The target is a ubiquitin-like domain-containing protein from Saccharomycetales: MSEAAENVKPEGTGSTPVDVHINVKVTDNDSEVFFKIKPTTPLRKLTDSFCSRVGKDKSQLRFLYEGEAINDTDTAGDLGIQSGDIIEAHQEQLGGR

The starting design is an 85-residue helical minibinder: SNPIDEIENIIISFLLKIVKILDDIIQILKEIAKKSGSDELMIIKLKIKKLFNEIITELMEIVFELEERQEERREEEERRRRNNQ

Predicted structure:
């Protein structure tokens, strides 16, 4: 009986390769900002930083990856974003009626 | 009051100030090149913008890493408090 082996908890895999970063560009028609992130980084960090750096109000924009809207809690890994890929910022369509 | 968080906050604040300065310089160069209309100044502006954007990208990667470490520590502390309920 290997109950002393219970102090081995392989549930915590020690594999956190620090070399796993991807380069993602965020762009609207006027500006482009590049980010180096892990696939586990929440995309809100990119969209927040983009808006802060270009001086735009995040509530006025929607962000798309391959034509689909992204959410702040999504990660690059969740959406299958590869290094060199682009996130597009577009004016939010609020139906101004 | 975590001393590691405090050191990291100082580093994050410093890095964000550097990013702001580099962004401001890029904006100034953009305005100079636009006003002059010179092809030579436009080429110089593009080269400097590329260099500064590369630096900014690396600085922001460090900022994101530090913030992630802080969030992980905070989440672990919250889990501990709930388990001690």
């Amino acid at each position: 009986m290997s109950e002393a082996a219970e102090n081995v908890k392989p549930e915590g895999t020690g594999s956190t390769p620090v070399d796993v970063h991807i380069n993602v560009k965020v762009t609207d028609n006027d500006s482009e900002v590049f980010f180096k992130i892990k696939p586990t980084t929440p995309l809100r960090k990119l969209t927040d930083s983009f808006c802060s750096r270009v001086g735009k109000d995040k509530s006025q924009l929607r962000f798309l990856y391959e034509g689909e809207a992204i959410n702040d809690t999504d990660t690059a890994g969740d959406l299958g974003i590869q290094s060199g890929d682009i996130i597009e910022a577009h004016q939010e369509q609020l139906g101004g009626r | 009051s975590n001393p590691i968080d405090e050191i990291e906050n100082i580093i994050i604040s410093f890095l964000l100030k550097i990013v702001k300065i580099l962004d401001d310089i890029i904006q100034i160069l953009k305005e100079i090149a636009k006003k002059s209309g010179s092809d030579e100044l436009m080429i110089i502006k593009l080269k400097i913008k590329k260099l500064f954007n590369e630096i900014i990208t690396e600085l922001m990667e460090i900022v994101f890493e530090l913030e992630e470490r802080q969030e992980e520590r905070r989440e672990e502390e919250e889990r501990r408090r709930r388990n001690n309920q």

The binder's second helix lies along the target strand running from Phe34 toward Lys38, beside a target helix bearing Lys45 and Arg53. Every structure and binding effect described here is calculated, and none is measured. Each design is compared with the reference, the best so far, initially the starting design. Substitutions are always in the binder, and the residues they contact are the target's.

## Position 71

Glu71 has no steady partner, so does shortening it with E71D matter? Computed binding goes down. Asp71 only brushes the target's Lys45, perhaps lacking the reach to pair with it.

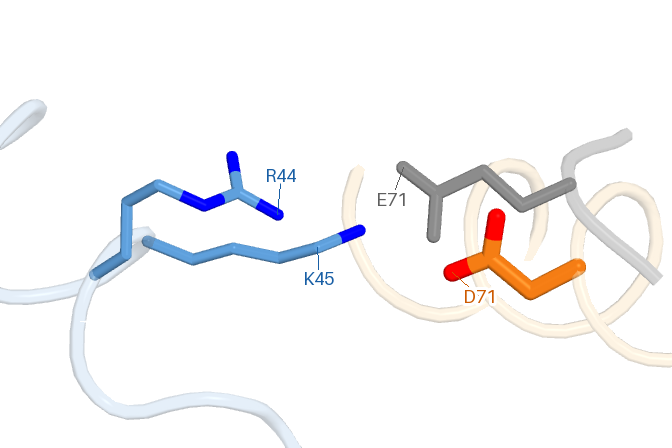
E71D near target Arg44 and Lys45, with the old side chain gray, the new one orange and target residues blue. The close-ups each come from a single predicted structure, whose polar contacts are dashed; the description keeps to bonds found in a majority of the models.

## Three tyrosines and a glycine

Glu58 and Glu67 form salt bridges with Lys36 and Lys45, Met60 grazes Ser49, and Glu61 hydrogen-bonds to His21 while packing against it and Lys36. What does E58G+M60Y+E61Y+E67Y do? The predicted effect is strongly negative. No reliable binding geometry emerges, plausibly because three acids facing a lysine-rich surface disappear together.

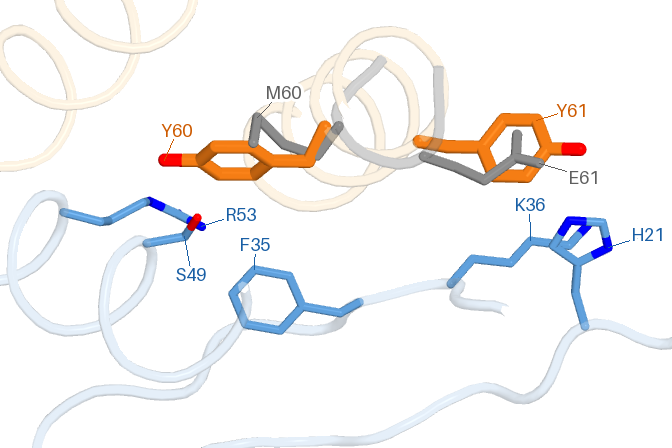
E61Y and M60Y with target His21, Phe35, Lys36, Ser49 and Arg53.

## Positions 61 and 64

Glu61 contacts His21 and Lys36, while Phe64 rests against Phe35, Ile37 and Lys45. How does E61Y+F64E fare? It scores far below the reference. The binder's placement becomes uncertain, and a charge in Phe64's largely nonpolar seat is a likely cause.

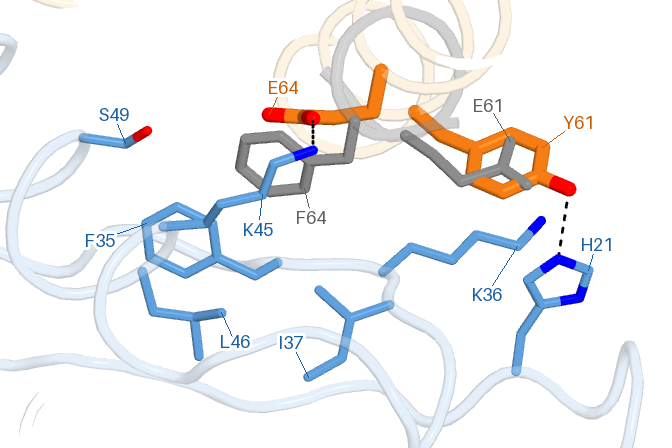
F64E and E61Y with target His21, Phe35, Lys36, Ile37 and Lys45.

## Positions 67 and 68

What happens when E67Y+E68K replaces the partners of target Lys45 and Lys38? The pair is expected to reduce affinity sharply. The complex cannot be modelled with confidence; both salt bridges lose their acid, and the binder's Lys68 would presumably repel Lys38.

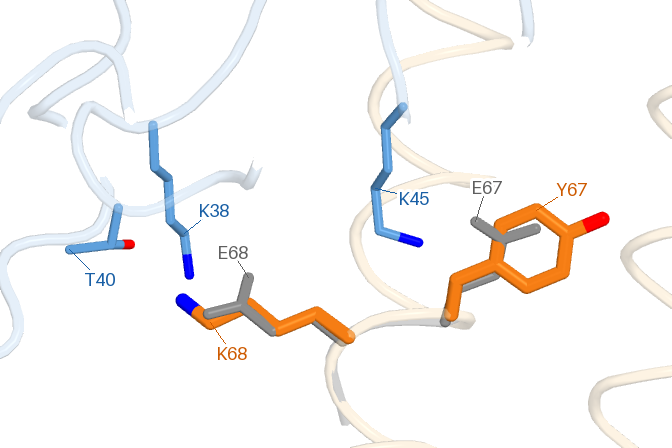
E68K and E67Y overlaid on the reference pose, with target Lys38, Thr40 and Lys45.

## Positions 45 and 61

The binder's own Lys45 has no steady contact, whereas Glu61 meets His21 and Lys36. Where does K45H+E61Y lead? Computed binding goes up, and this becomes the reference. His45 stays out of contact, while Tyr61 gives up His21 and packs against Lys36 and Ile37. Ring packing probably supplies the gain, though neither substitution is tested alone. The earlier losses with Tyr61 therefore likely reflect its companions.

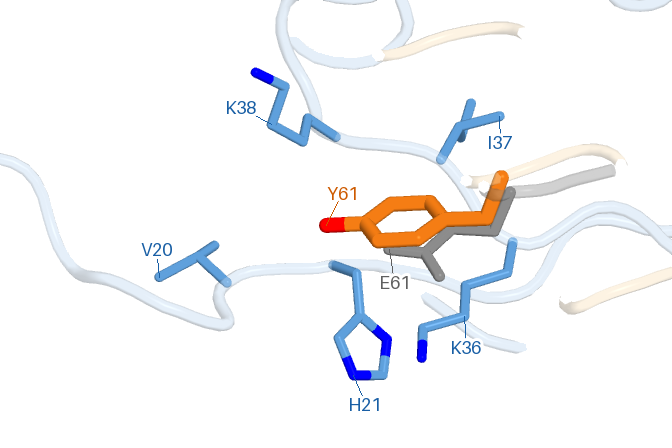
E61Y with target His21, Lys36, Ile37 and Lys38.

## Positions 57 and 61

Thr57 hydrogen-bonds to Phe34's backbone and touches Phe35 and Lys36; Tyr61 covers Lys36 and Ile37. What follows from T57F+Y61D? It is predicted to be very harmful, leaving no dependable docking. Phe57 may crowd the strand, and aspartate offers little of tyrosine's packing surface.

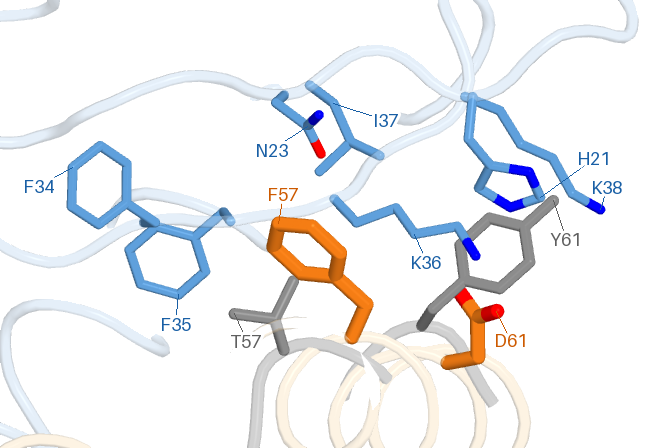
T57F and Y61D with target Phe34, Phe35, Lys36 and Ile37.

## Positions 2, 43, 53 and 57

Asn2 and Ile43 lack steady contacts, the binder's Asn53 grazes the target's Arg53, and Thr57 holds Phe34's backbone and touches Phe35 and Lys36. What about N2S+I43M+N53D+T57A? The predicted effect is positive, so all four carry forward. Asp53 packs against Phe34 and Ala57 against Phe35, while Ser2 and Met43 find no partner and Ile56 loosens from Arg53. A smaller residue 57 may let the helix settle closer, but the credit cannot be divided.

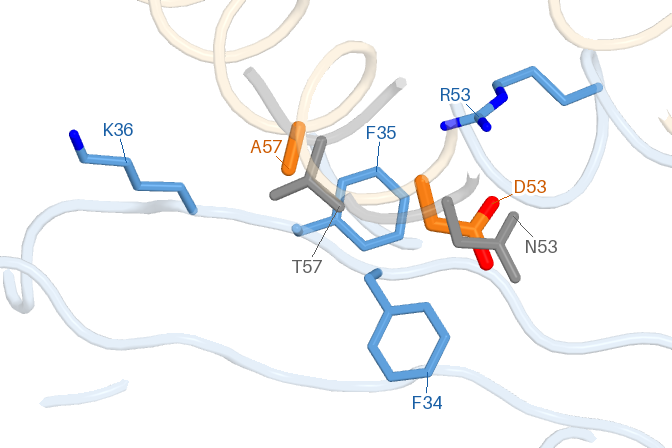
T57A and N53D with target Phe34, Phe35, Lys36 and Arg53.

## Positions 34, 53, 54 and 82

Among the binder's Lys34, Asp53, Glu54 and Arg82, only Asp53 steadily touches the target, at Phe34. What does K34E+D53N+E54P+R82G bring? It is predicted to be harmless but no better, and the reference stays. Asn53 keeps the Phe34 contact, the other three remain unengaged, and Glu65 adds packing against Lys38. Position 53 apparently does not need its charge.

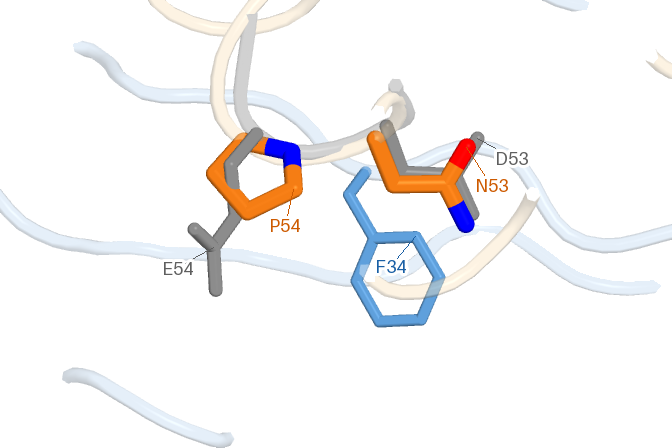
D53N and E54P with target Phe34.

## Positions 57, 65, 67 and 68

Ala57 touches Phe35, Glu65 and Glu68 pair with Lys38, and Glu67 pairs with Lys45. How does A57V+E65K+E67P+E68S compare? Computed binding goes down steeply, and no credible arrangement is found. Three salt-bridging acids vanish and proline may distort the helix, so valine's own effect is unknown.

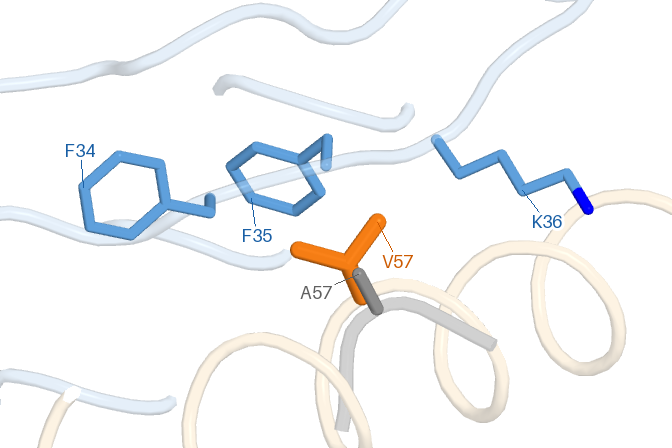
A57V overlaid on the reference pose, with target Phe34, Phe35 and Lys36.

## Positions 58 and 67 to 69

Glu58, Glu67 and Glu68 pair with Lys36, Lys45 and Lys38 respectively, while Arg69 has no steady partner. What comes of E58K+E67D+E68S+R69F? It scores below the reference. Lys58 merely skims Lys36, Asp67 and Ser68 skim Lys45, and Phe69 stays free. A new backbone hydrogen bond between Phe64 and Lys45 seemingly cannot repay three lost salt bridges.

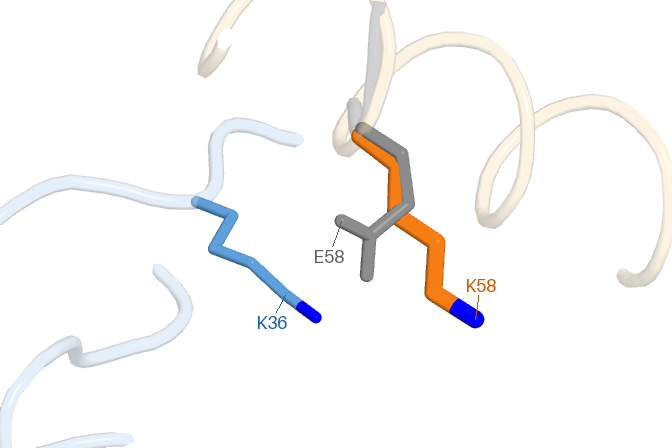
E58K with target Lys36.

## Position 56

Ile56 now only grazes the target's Arg53, so what does I56M change? It is expected to enhance affinity and becomes the reference. Met56 packs against Arg53, probably because its longer, flexible chain reaches the arginine more easily than branched isoleucine does.

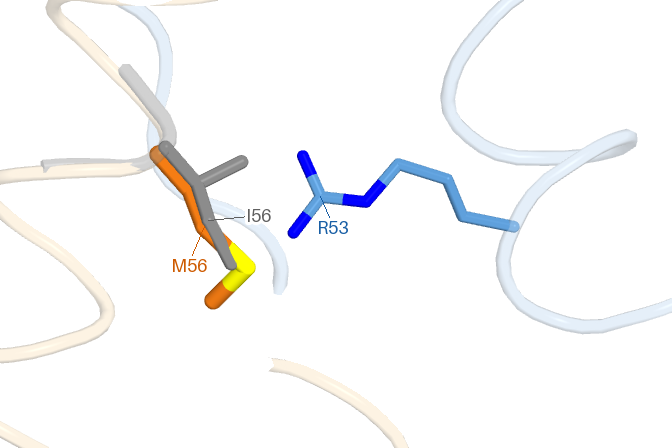
I56M with target Arg53.

## Tyrosine at 53, leucine at 61

Asp53 touches Phe34 close to the like-charged Glu32, and Tyr61 now spans Lys36, Ile37 and Lys38. What is the effect of D53Y+Y61L? The predicted effect is strongly negative. Tyr53 packs against Glu32 and Phe34, but Leu61 contacts only His21 and Lys36. Losing Ile37 and Lys38 may be the cost, or bulk at 53 may shift the helix.

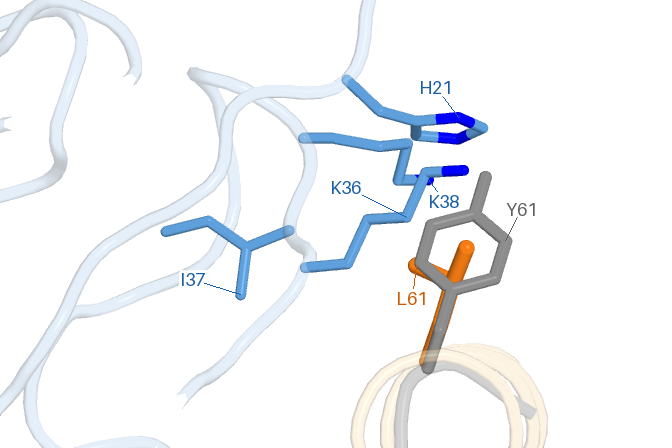
Y61L with target His21, Lys36, Ile37 and Lys38.

## Substitutions on both helices

Asp23 pairs with Arg53, Lys30 brushes Asp30, Asp53 touches Phe34 near Glu32, and Glu67 pairs with Lys45. How does D23E+K30Y+D53I+E67Y turn out? It scores far below the reference, with no trustworthy placement. Every design containing E67Y shares this result, which casts suspicion on it, though it never appears alone.

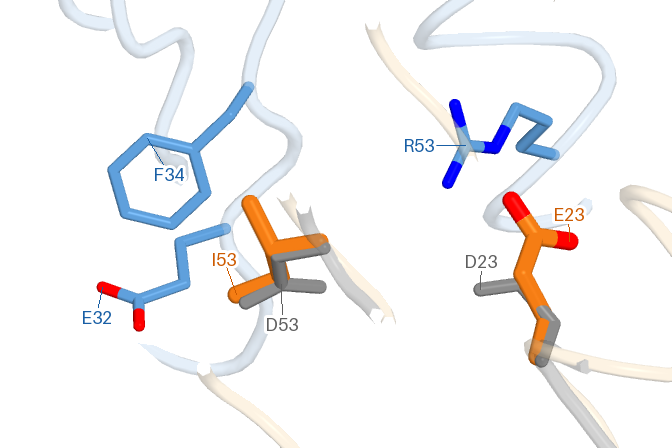
D23E and D53I overlaid on the reference pose, with target Glu32, Phe34 and Arg53.

## Position 65

Glu65 forms a salt bridge with Lys38; does its length matter in E65D? Computed binding is essentially unchanged, and Glu65 is retained. Asp65 makes the same bridge, suggesting that either acid can reach this lysine.

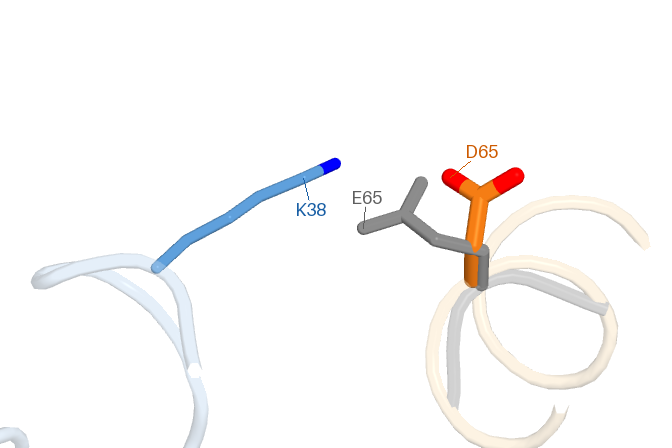
E65D with target Lys38.

## Positions 53 and 68

Asp53 lies against Phe34 near Glu32, and Glu68 pairs with Lys38. What does D53S+E68A do? It is predicted to be harmful. Ser53 scarcely reaches Phe34 and Ala68 has no steady contact, so the lost packing and salt bridge probably outweigh any relief from Glu32's repulsion.

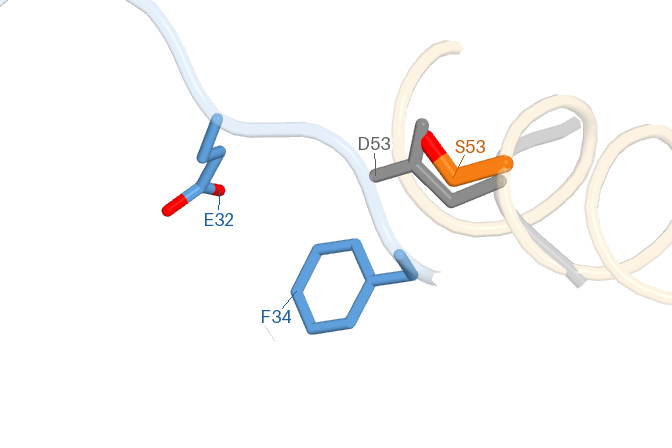
D53S with target Glu32 and Phe34.

## Glutamine at 64

Phe64 packs against Phe35, Ile37 and Lys45, so what happens with F64Q? Computed binding goes down sharply. Gln64 hydrogen-bonds to Thr41 but loses that packing, and one polar bond appears a poor trade for a nestled ring.

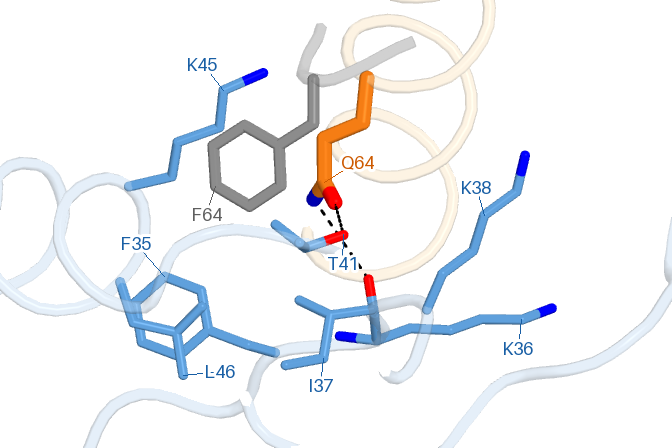
F64Q with target Phe35, Ile37, Thr41 and Lys45.

## Positions 23, 30, 56 and 64

Asp23 and Met56 engage Arg53, Lys30 brushes Asp30, and Phe64 sits against Phe35, Ile37 and Lys45. Where does D23N+K30L+M56A+F64L land? It is expected to reduce affinity greatly. Leu30 loses contact, and Asn23, Ala56 and Leu64 make only glancing ones. Ala57 gains Phe34 and Tyr61 trades Ile37 for His21, while Glu67's salt bridge breaks, suggesting that the binder slips when both anchoring regions weaken.

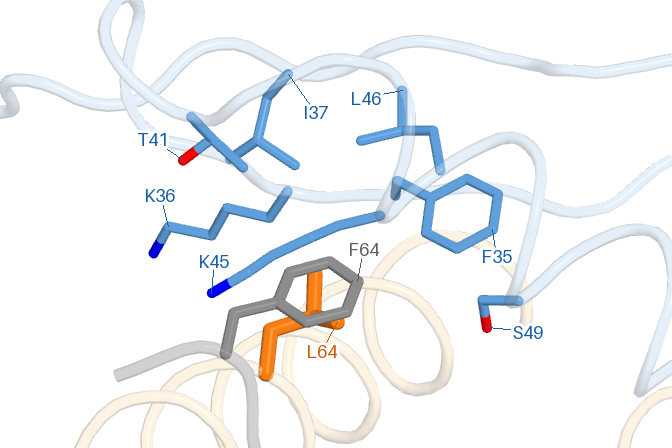
F64L with target Phe35, Ile37, Lys45 and Leu46.

## Leucine at 64

What does F64L do alone to the position that contacts Phe35, Ile37 and Lys45? It scores below the reference, though less severely than the previous design. Leu64 retains packing only against Lys45. It probably suits this nonpolar patch better than glutamine but cannot fill it as phenylalanine does.

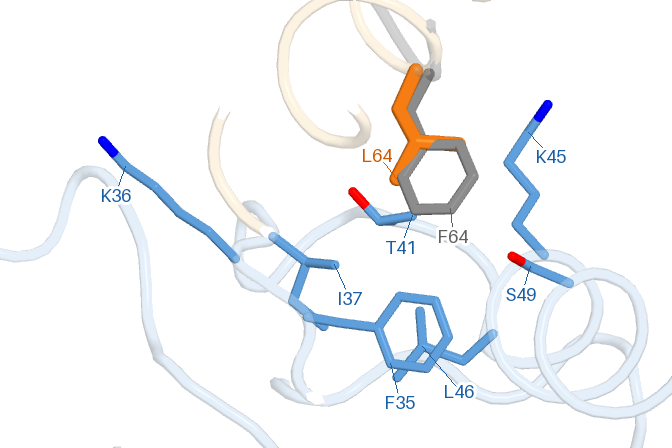
The single substitution F64L with target Phe35, Ile37 and Lys45.

## Tryptophan at 53, arginine at 61

Asp53 sits by Glu32 and Phe34, and Tyr61 covers Lys36 through Lys38. How does D53W+Y61R fare? It is predicted to be very harmful. Trp53 packs against Glu32 and Phe34, while Arg61 contacts His21 and Lys36 but misses Ile37 and Lys38. This mirrors D53Y+Y61L, with possible repulsion from the lysines added, and again either position could be responsible.

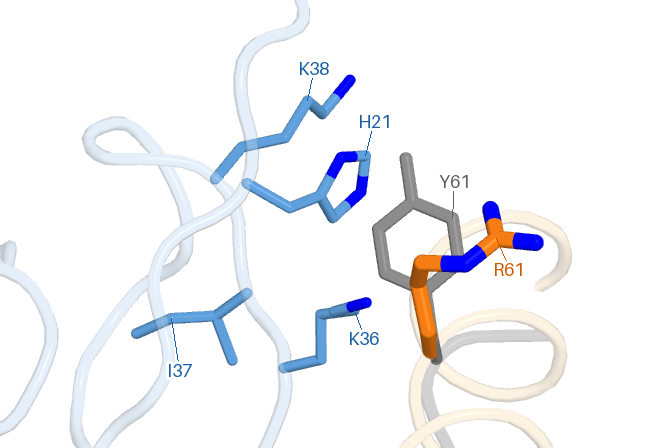
Y61R with target His21, Lys36, Ile37 and Lys38.

## What the target asks for

The best design combines N2S+I43M+K45H+N53D+I56M+T57A+E61Y and scores far above the start, with a confidently modelled interface: SSPIDEIENIIISFLLKIVKILDDIIQILKEIAKKSGSDELMMIHLKIKKLFDEIMAELMYIVFELEERQEERREEEERRRRNNQ

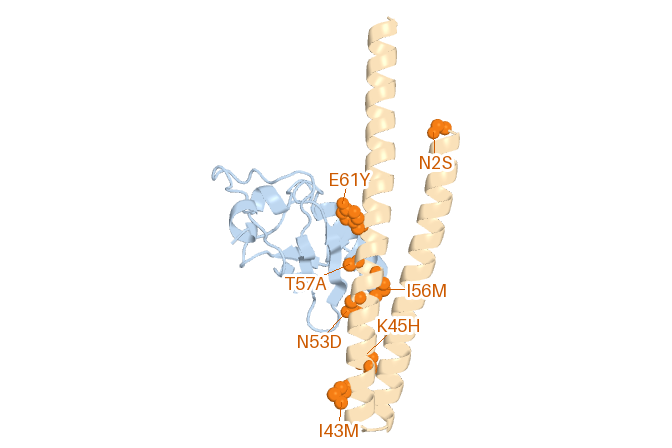
The final complex, with the target pale blue, the binder pale orange and side chains that differ from the start as orange spheres.

The predictions favor a packed center surrounded by acids. Single substitutions support phenylalanine at binder position 64, against target Phe35, Ile37 and Lys45, and methionine at 56, against Arg53. Combined substitutions point to tyrosine at 61 across Lys36 to Lys38, small alanine at 57 against Phe35, and aspartate or asparagine at 53 against Phe34.

Around this center, the binder's Asp23 pairs with Arg53, Glu58 with Lys36, Glu65 and Glu68 with Lys38, and Glu67 and Glu71 with the target's Lys45. Either acid serves at 65, but glutamate is preferred at 71. The binder's Val19 adds packing against Arg53, and its Lys49 pairs with Glu32.

The predictions disfavor smaller or polar residues at 64, removing or reversing several acids together, and replacing Tyr61 while adding bulk at 53 or 57.